User: The target is the HPr family phosphocarrier protein of Alicyclobacillus fastidiosus: MFRKKVTVHETSLTHQEASQIVREAHRFSSDIYIEKGNKTASAKSVLGLIALMISPGETVTVAASGTDAGLAVQSISTLLEK
The starting antibody Fv, each chain numbered sequentially, is: VH: EVQLVESGGGVVQPGGSLRLSCAVSGFTVSSYNMHWVRQAPGKGLDWVSLIWAGGGSKYYADSVKGRFTISRDSSKNSLYLQMNSLRTEDTALYYCAKQASEGFVSLRGAFDIWGQGTMVTVSS VL: DIQMTQSPSSLSASVGDRVTITCRASQSIENLLNWYQQKPGKAPKLLIYVANKLQSGVPSRFSGSGSGTDFTLTISSLQPEDFATYYCQQADDYPYTFGPGTKVDIK

Here is the predicted structure of the unmutated complex.
């Protein structure tokens, strides 16, 4: 399992930002999750990501498991940091 | 109603194998993170394994890694634990447990529904 | 792995007593701590998650506090149905680990 802590840089995760993350996450075969505090949502679920209510400056963890998990964590982390 | 029922426990010699089953009713087994947790007689709780909702990625405690395999079967709505190379220290009551959710998010480590457990005894 | 300890290992108390149980993690887990109650012959029951939030259906006499490494479960006025073993559990990192339990017995 690959895990990386990420500080979210720019905006709250709106529907547009969540959809972008979901599209990127679907490029990977790995299961990908975003953890905020005690809550976890699939990076492949728009409604799950919105439900996390991530705000700018918050720290979250990107976690993934599977054959391409390292690349998945890096890609999703980059989207969250920009 | 929501219910978890474990079965498949028994007495086995060291080195043996058992397959535990957890029949799930009241929800779809693949929609939630599902766990096995064990408790040796008179002892505390020991987390064993997890299968993630959706894609079904798996995770194991170091003490069982390489010997135990968690799985599920959506057609039977059931969770399984295949236990190979059993040791005396694996003797325990084995629970299956559902991780709690609030809508589309899971609550980390919060196991809100448990079965009553199935007993595994490993002795010579 | 994150190791969890609990104190005391057991205690005897009377109905109506205020009971305090402590839990310590080997490293900071922020507020990612859950509490479970287990009665003999029964499965564990989730009481509290994220250190201080009561699970649905749990009486308000139960409360949790703490952050970082030190956590407390309090029962403000012990009831007959509260005689059980209480476990803390960290939810910060895999593997999830439980404390060894605190048994609360009738005096």
């Amino acid at each position: 399992m690959f895990r990386k802590k990420v500080t979210v840089h720019e905006t709250s995760l709106t529907h547009q930002e969540a959809s972008q993350i979901v599209r990127e996450a679907h490029r990977f075969s790995s299961d990908i999750y975003i953890e905020k505090g005690n809550k976890t949502a699939s990076a492949k679920s728009v409604l799950g990501l919105i439900a996390l209510m991530i705000s700018p400056g918050e720290t979250v963890t990107v976690a993934a498991s599977g054959t391409d998990a390292g690349l998945a964590v890096q890609s999703i982390s980059t989207l969250l940091e920009k | 109603e929501v219910q978890l029922v474990e079965s498949g426990g028994g007495v086995v010699q060291p080195g043996g194998s058992l397959r535990l089953s957890c029949a799930v009713s009241g929800f779809t087994v693949s929609s939630y993170n599902m766990h096995w947790v064990r408790q040796a007689p008179g002892k505390g709780l020991d987390w064993v394994s997890l299968i993630w909702a959706g894609g079904g990625s798996k995770y194991y405690a170091d003490s069982v890694k390489g010997r135990f395999t968690i799985s599920r079967d959506s057609s039977k709505n059931s969770l399984y634990l295949q236990m190979n190379s059993l040791r005396t220290e694996d003797t325990a009551l084995y629970y299956c447990a559902k991780q709690a959710s609030e809508g589309f998010v899971s609550l980390r480590g919060a196991f809100d529904i448990w079965g009553q457990g199935t007993m595994v005894t490993v002795s010579s | 792995d994150i190791q969890m300890t609990q104190s005391p290992s057991s205690l005897s108390a009377s109905v109506g007593d205020r009971v305090t149980i402590t839990c310590r993690a080997s490293q900071s887990i922020e507020n990612l701590l859950n509490w479970y109650q287990q009665k003999p012959g029964k499965a564990p029951k989730l009481l509290i998650y994220v250190a201080n939030k009561l699970q649905s259906g749990v009486p308000s006499r139960f409360s949790g506090s703490g952050s970082g490494t030190d956590f407390t479960l309090t029962i403000s006025s012990l009831q007959p149905e509260d005689f059980a073993t209480y476990y803390c559990q960290q939810a910060d990192d895999y593997p999830y680990t439980f404390g060894p339990g605190t048994k609360v017995d009738i005096k």

Model: All structures and outcomes here are model predictions, untested by experiment.

User: What does heavy R108K/light Y94F do? Arg108 forms a salt bridge with target Glu35 and hydrogen bonds with target Gly37 and Asn38; Tyr94 touches target Met1.

Model: Predicted affinity is about unchanged, so the starting design stays. Lysine keeps the salt bridge and the backbone bond to target Asn38 but loses the Gly37 bond, while phenylalanine still meets target Met1. Both replacements seem to preserve the essential chemistry.

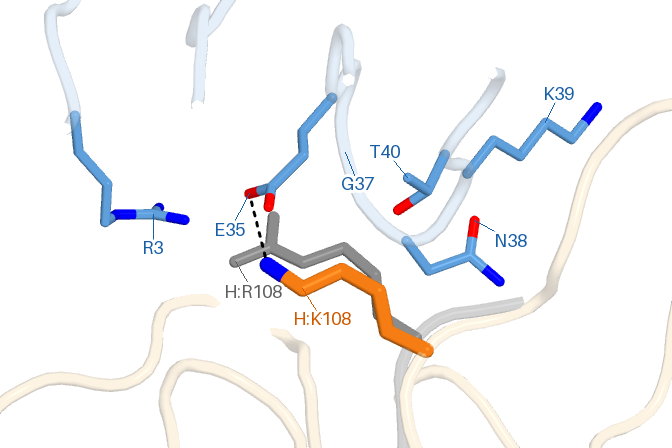
Heavy R108K near target Glu35, Gly37 and Asn38, with the old side chain gray, the new one orange and target residues blue. Each close-up shows one of several predicted models, with close polar atoms joined by dashes; the text goes by what most predictions agree on, which may be fewer bonds.

User: And heavy A53W/F104N with light L32N? Ala53's backbone bonds to target Tyr33, Phe104 rests on target Leu47, and Leu32 meets target Gly37 and Asn38.

Model: This variant scores far below the start, with no reliable binding mode. Making two nonpolar contacts polar may hurt, as may tryptophan's bulk.

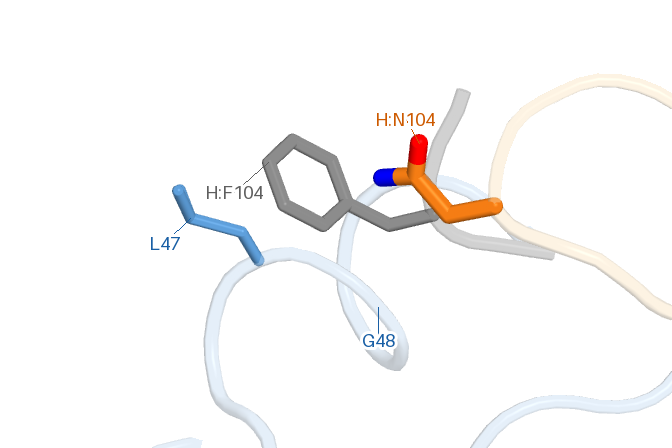
Heavy F104N beside target Leu47 and Gly48.

User: What about heavy S57D/light Y94R? Ser57 hydrogen-bonds to target Asp31 and Ser65, and Tyr94 touches target Met1.

Model: It is predicted to diminish binding sharply, and the complex cannot be placed with confidence. Aspartate could repel target Asp31, and arginine may suit the methionine poorly.

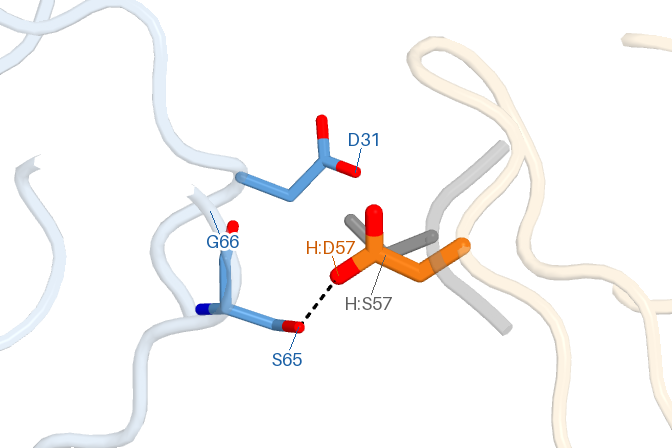
Heavy S57D near target Asp31 and Ser65.

User: Heavy S57R/F104L changes that same serine and the ring on target Leu47. How does it fare?

Model: Predicted affinity is much lower, again without a dependable structure. With either charge faring badly at heavy 57, serine's small size may matter, though neither replacement comes alone.

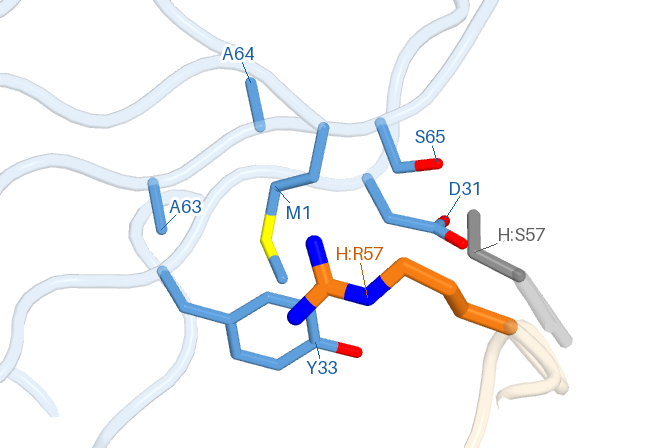
Heavy S57R near target Asp31, Tyr33 and Ser65.

User: How about heavy V105L/R108Y with light D92F? Val105 contacts target Lys39, Ala51 and Leu52, Arg108 pairs with target Glu35, and Asp92 grazes target Arg3.

Model: This is expected to reduce affinity greatly, and no convincing arrangement emerges. Losing the positive charge that lysine preserved is one plausible cause.

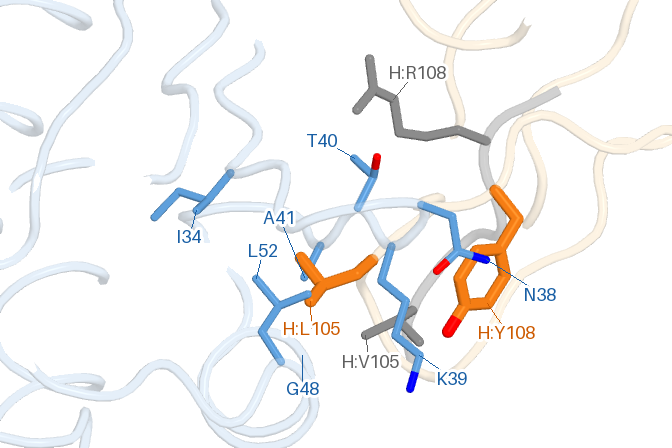
Heavy R108Y/V105L, laid onto the earlier design's pose, near target Asn38, Lys39 and Leu52.

User: What happens with heavy Y59I/F104P? Tyr59 lies against target Met1, and Phe104 against target Leu47.

Model: It scores above the start and becomes the best design so far. Isoleucine keeps the target Met1 contact, and proline reaches target Gly48 and Ala51 as well as Leu47. Its compact ring may fit that helix and stiffen CDR-H3, offsetting hydrogen bonds lost at heavy Gly56 and Ser57, though isoleucine could also contribute.

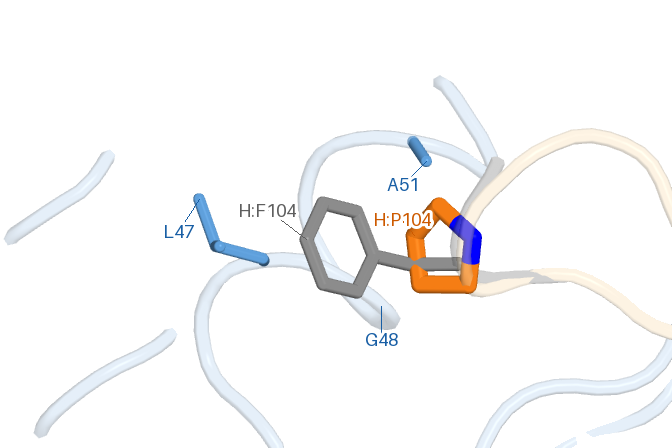
Heavy F104P beside target Leu47, Gly48 and Ala51.

User: On that design, what of heavy G56D/S106D? Gly56 brushes target Asp31, and Ser106 pairs backbone to backbone with target Thr40.

Model: Predicted affinity is lower, so both are dropped. Heavy Asp56 gains a backbone bond to target Asp31, and heavy Asp106 keeps the pairing. The contacts don't explain the decline; extra charge near target acids may.

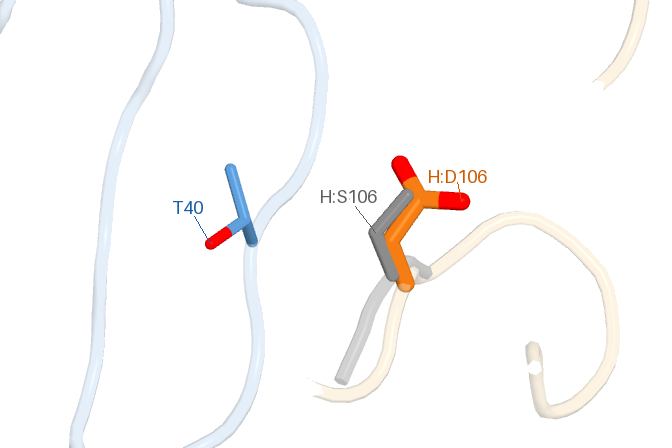
Heavy S106D beside target Thr40.

User: And heavy W52R/P104G? Trp52 covers target Met1, Asp31 and Tyr33, while Pro104 meets target Leu47, Gly48 and Ala51.

Model: The pair scores far below the best design so far, leaving the binding mode uncertain. Both rings are gone, which probably costs packing, and glycine may loosen the loop.

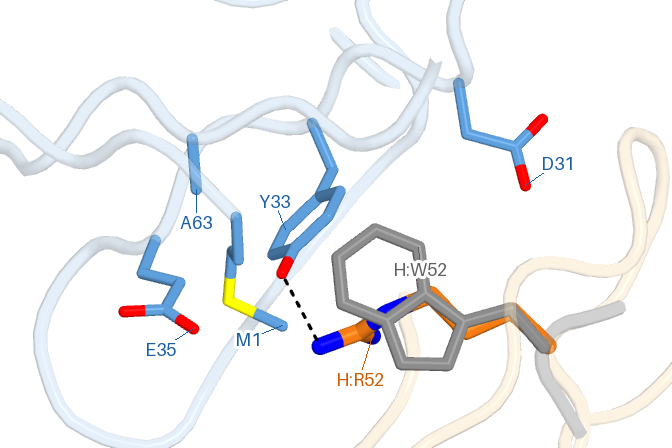
Heavy W52R near target Met1, Asp31 and Tyr33.

User: What does heavy N33I/W52F/L107F do? Asn33 has no lasting contact, Trp52 covers that same patch, and Leu107 skims target Asn38 and Lys39.

Model: It is expected to enhance affinity, and all three carry forward. Heavy Phe52 adds target Ser65 to its contacts, heavy Phe107 settles against target Lys39, and heavy Ile33 grazes target Tyr33. Heavy residues 55 to 57 gain hydrogen bonds, though heavy Glu102 loses a salt bridge to target Lys39. The smaller ring at 52 may let CDR-H2 sit closer, but the credit cannot be divided.

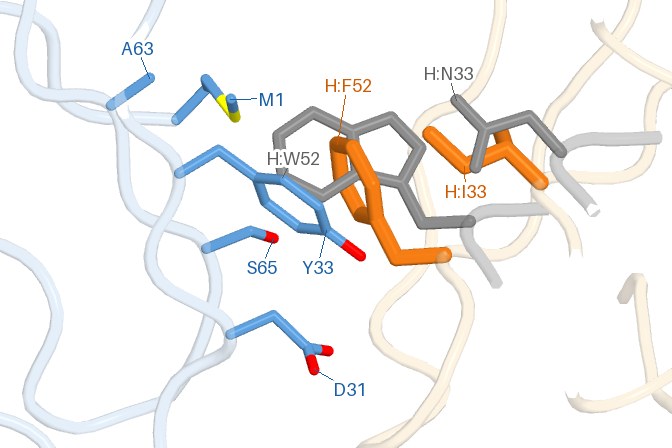
Heavy W52F/N33I near target Met1, Asp31, Tyr33 and Ser65.

User: What about heavy F52I/S106L with light Y49Q? Phe52 contacts target Met1, Asp31, Tyr33 and Ser65, Ser106 pairs with target Thr40, and framework Tyr49 brushes target Asn38.

Model: Predicted affinity falls steeply. Isoleucine loses target Met1 and Ser65, while the other two positions keep their contacts. That suggests heavy 52 needs a flat ring, not merely a hydrophobic group.

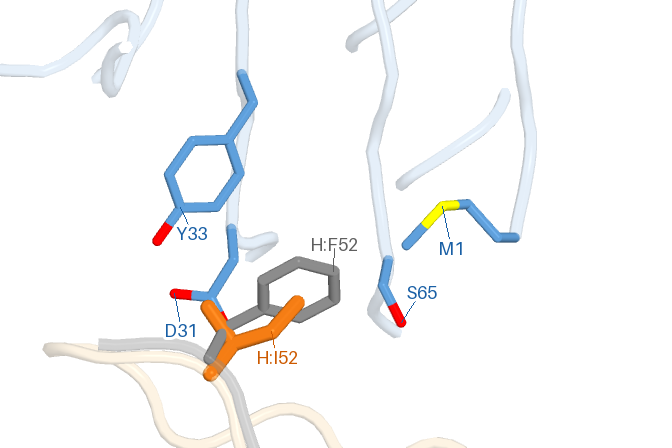
Heavy F52I near target Met1, Asp31, Tyr33 and Ser65.

User: How does heavy G55A/F107E with light E30V fare? Gly55's backbone bonds to target Asp31, Phe107 leans on target Lys39, and Glu30 grazes target Lys5.

Model: It is predicted to diminish binding. Alanine keeps the backbone bond, valine makes no stable contact, and glutamate gains a salt bridge to target Lys39 and a hydrogen bond to target Asn38. Those polar bonds may not repay the cost of shedding water and losing the ring.

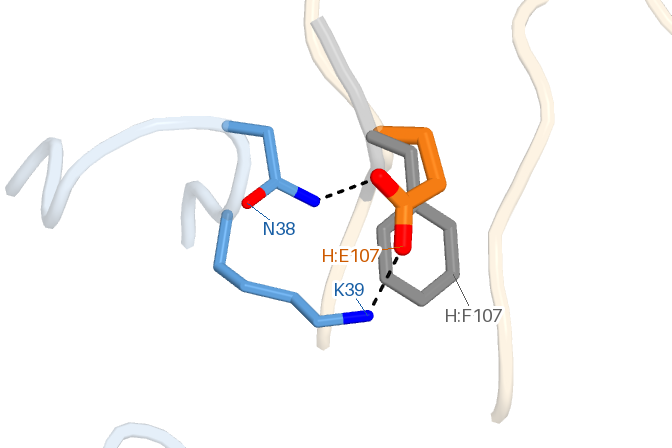
Heavy F107E beside target Asn38 and Lys39.

User: And heavy F52D/F107Y with light Y49L? These alter the rings on target Tyr33 and Lys39, and the faint contact with target Asn38.

Model: This variant scores well below the best design so far. Tyrosine and leucine keep the old contacts. Aspartate trades its packing for a hydrogen bond to target Tyr33 and sits near the like-charged target Asp31, which loses bonds from heavy Gly55 and Ser57. It is the likeliest cause.

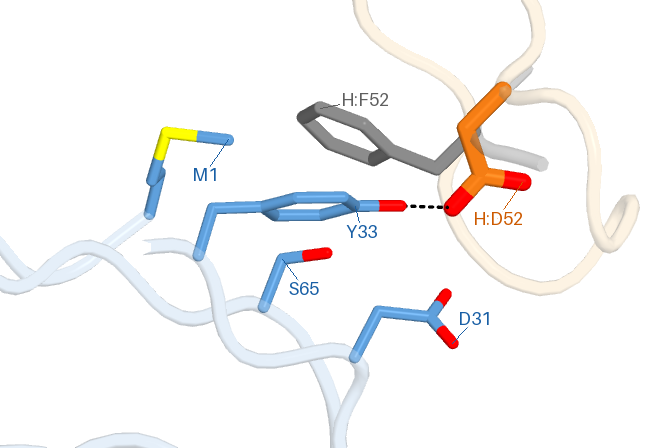
Heavy F52D near target Asp31 and Tyr33.

User: What of heavy S57R/I59N with light E30Y? Ser57 bonds to target Asp31 and Ser65, Ile59 touches target Met1, and Glu30 skims target Lys5.

Model: A large drop in affinity is predicted, with no trustworthy placement. Arginine may again crowd serine's niche, and asparagine offers the methionine little nonpolar surface.

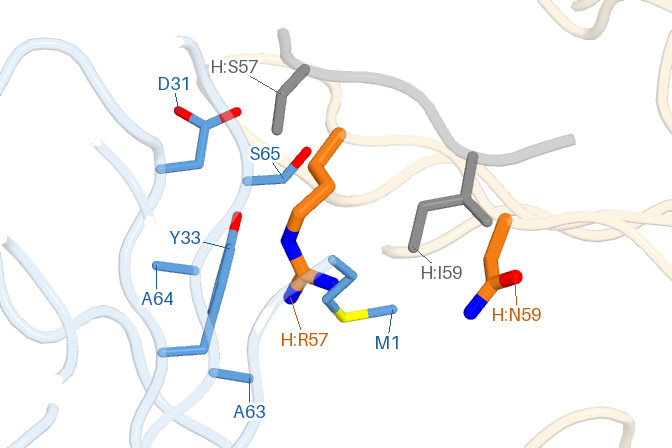
Heavy S57R/I59N near target Met1, Asp31 and Ser65.

User: How about heavy G56F/I59D? Gly56's backbone now bonds to target Asp31, and Ile59 sits on target Met1.

Model: This is expected to reduce affinity. Both contacts survive, but heavy Phe52 loses target Asp31 and Ser65, and heavy Gly55 loses its bond. Bulk at 56 or charge beside the methionine may shift the loop.

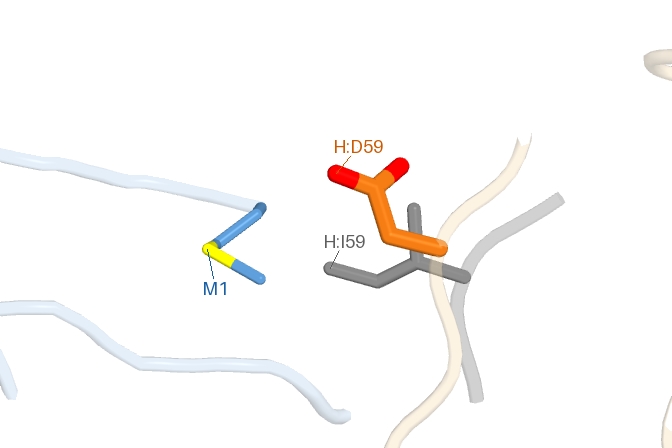
Heavy I59D beside target Met1.

User: What happens with heavy F52R/P104F? Phe52 spans the patch around target Tyr33, and Pro104 now touches target Leu47 and Gly48.

Model: Predicted affinity is far lower. Arginine keeps target Tyr33 and bonds to target Thr40, but gives up its other contacts, and CDR-H2 loses hydrogen bonds. The restored phenylalanine reaches only target Leu47. Both probably fit less closely.

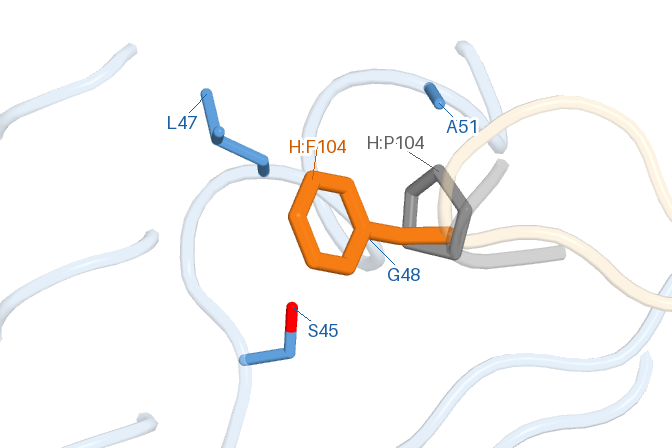
Heavy P104F near target Leu47, Gly48 and Ala51.

User: And heavy A53Y/F107E? The starting design's Ala53 bonds through its backbone to target Tyr33, and Phe107 lies on target Lys39.

Model: The pair is predicted to diminish binding greatly. Tyrosine packs against target Tyr33 and Ser42 and bonds to the latter's backbone, while glutamate again engages target Asn38 and Lys39. Yet heavy Phe52 and Ser57 lose contacts, so the large ring may push CDR-H2 out of place.

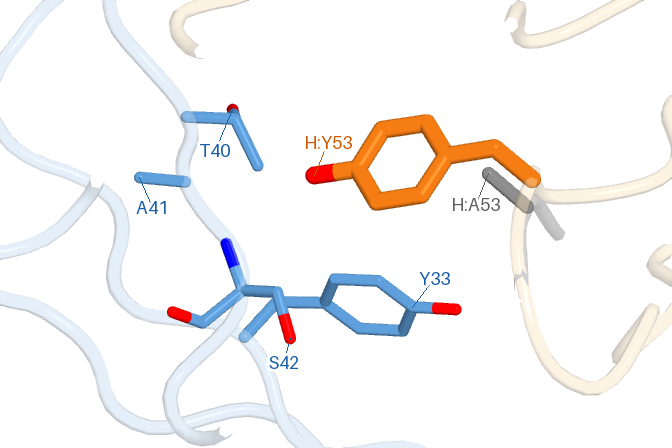
Heavy A53Y near target Tyr33 and Ser42.

User: What does heavy V105I/S106Y do? Val105 contacts target Lys39, Ala51 and Leu52, and Ser106 pairs with the target Thr40 backbone.

Model: It is predicted to boost binding and becomes the best design so far. Isoleucine keeps valine's partners, perhaps filling the space better. Tyrosine retains the backbone pairing and adds packing on target Tyr33, which neither aspartate nor leucine provides. Either replacement could drive the gain.

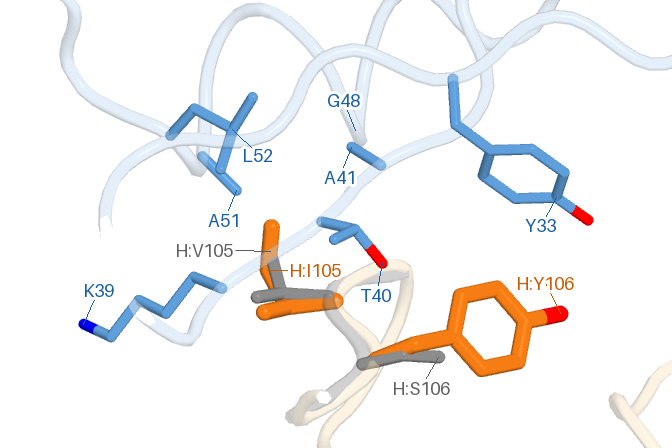
Heavy V105I/S106Y near target Tyr33, Lys39, Thr40, Ala51 and Leu52.

User: Which design is best overall, and what does this target want?

Model: The best carries heavy N33I/W52F/Y59I/F104P/V105I/S106Y/L107F with the light chain unchanged. It scores far above the start and has a confidently modelled interface: VH: EVQLVESGGGVVQPGGSLRLSCAVSGFTVSSYIMHWVRQAPGKGLDWVSLIFAGGGSKIYADSVKGRFTISRDSSKNSLYLQMNSLRTEDTALYYCAKQASEGPIYFRGAFDIWGQGTMVTVSS VL: DIQMTQSPSSLSASVGDRVTITCRASQSIENLLNWYQQKPGKAPKLLIYVANKLQSGVPSRFSGSGSGTDFTLTISSLQPEDFATYYCQQADDYPYTFGPGTKVDIK

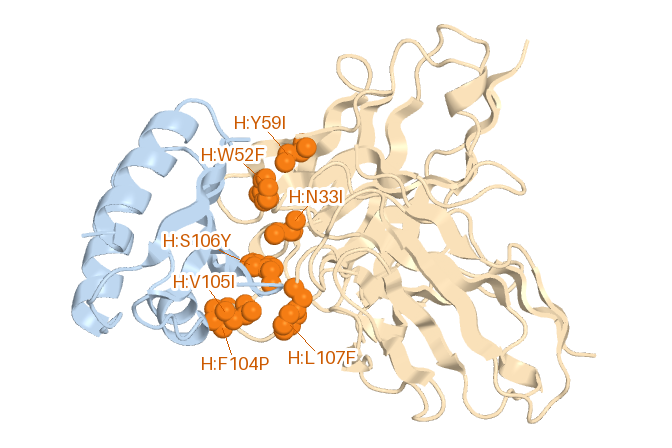
The final complex, target pale blue and binder pale orange, with side chains that differ from the start as orange spheres.

The heavy chain carries most of the interface. Although the replacements always come in groups, the predictions favor an aromatic ring at heavy 52 over target Met1, Asp31 and Tyr33, with a nonpolar residue at heavy 59. They also favor small residues at heavy 53, 55, 56 and 57, keeping the loop's hydrogen bonds to target Asp31 and Ser65.

In CDR-H3, they favor proline at 104 and isoleucine at 105 against the target helix bearing Leu47 and Leu52, tyrosine at 106 on target Tyr33, phenylalanine at 107 on target Lys39, and a positive charge at 108 for target Glu35. Heavy 106 and 108 also pair with the target's backbone, while light Leu32, Val50 and Tyr94 add packing on target Asn38 and Met1.

They argue against bulk in the CDR-H2 turn, acids near target Asp31, and trading nonpolar packing for charge, even when a new salt bridge forms.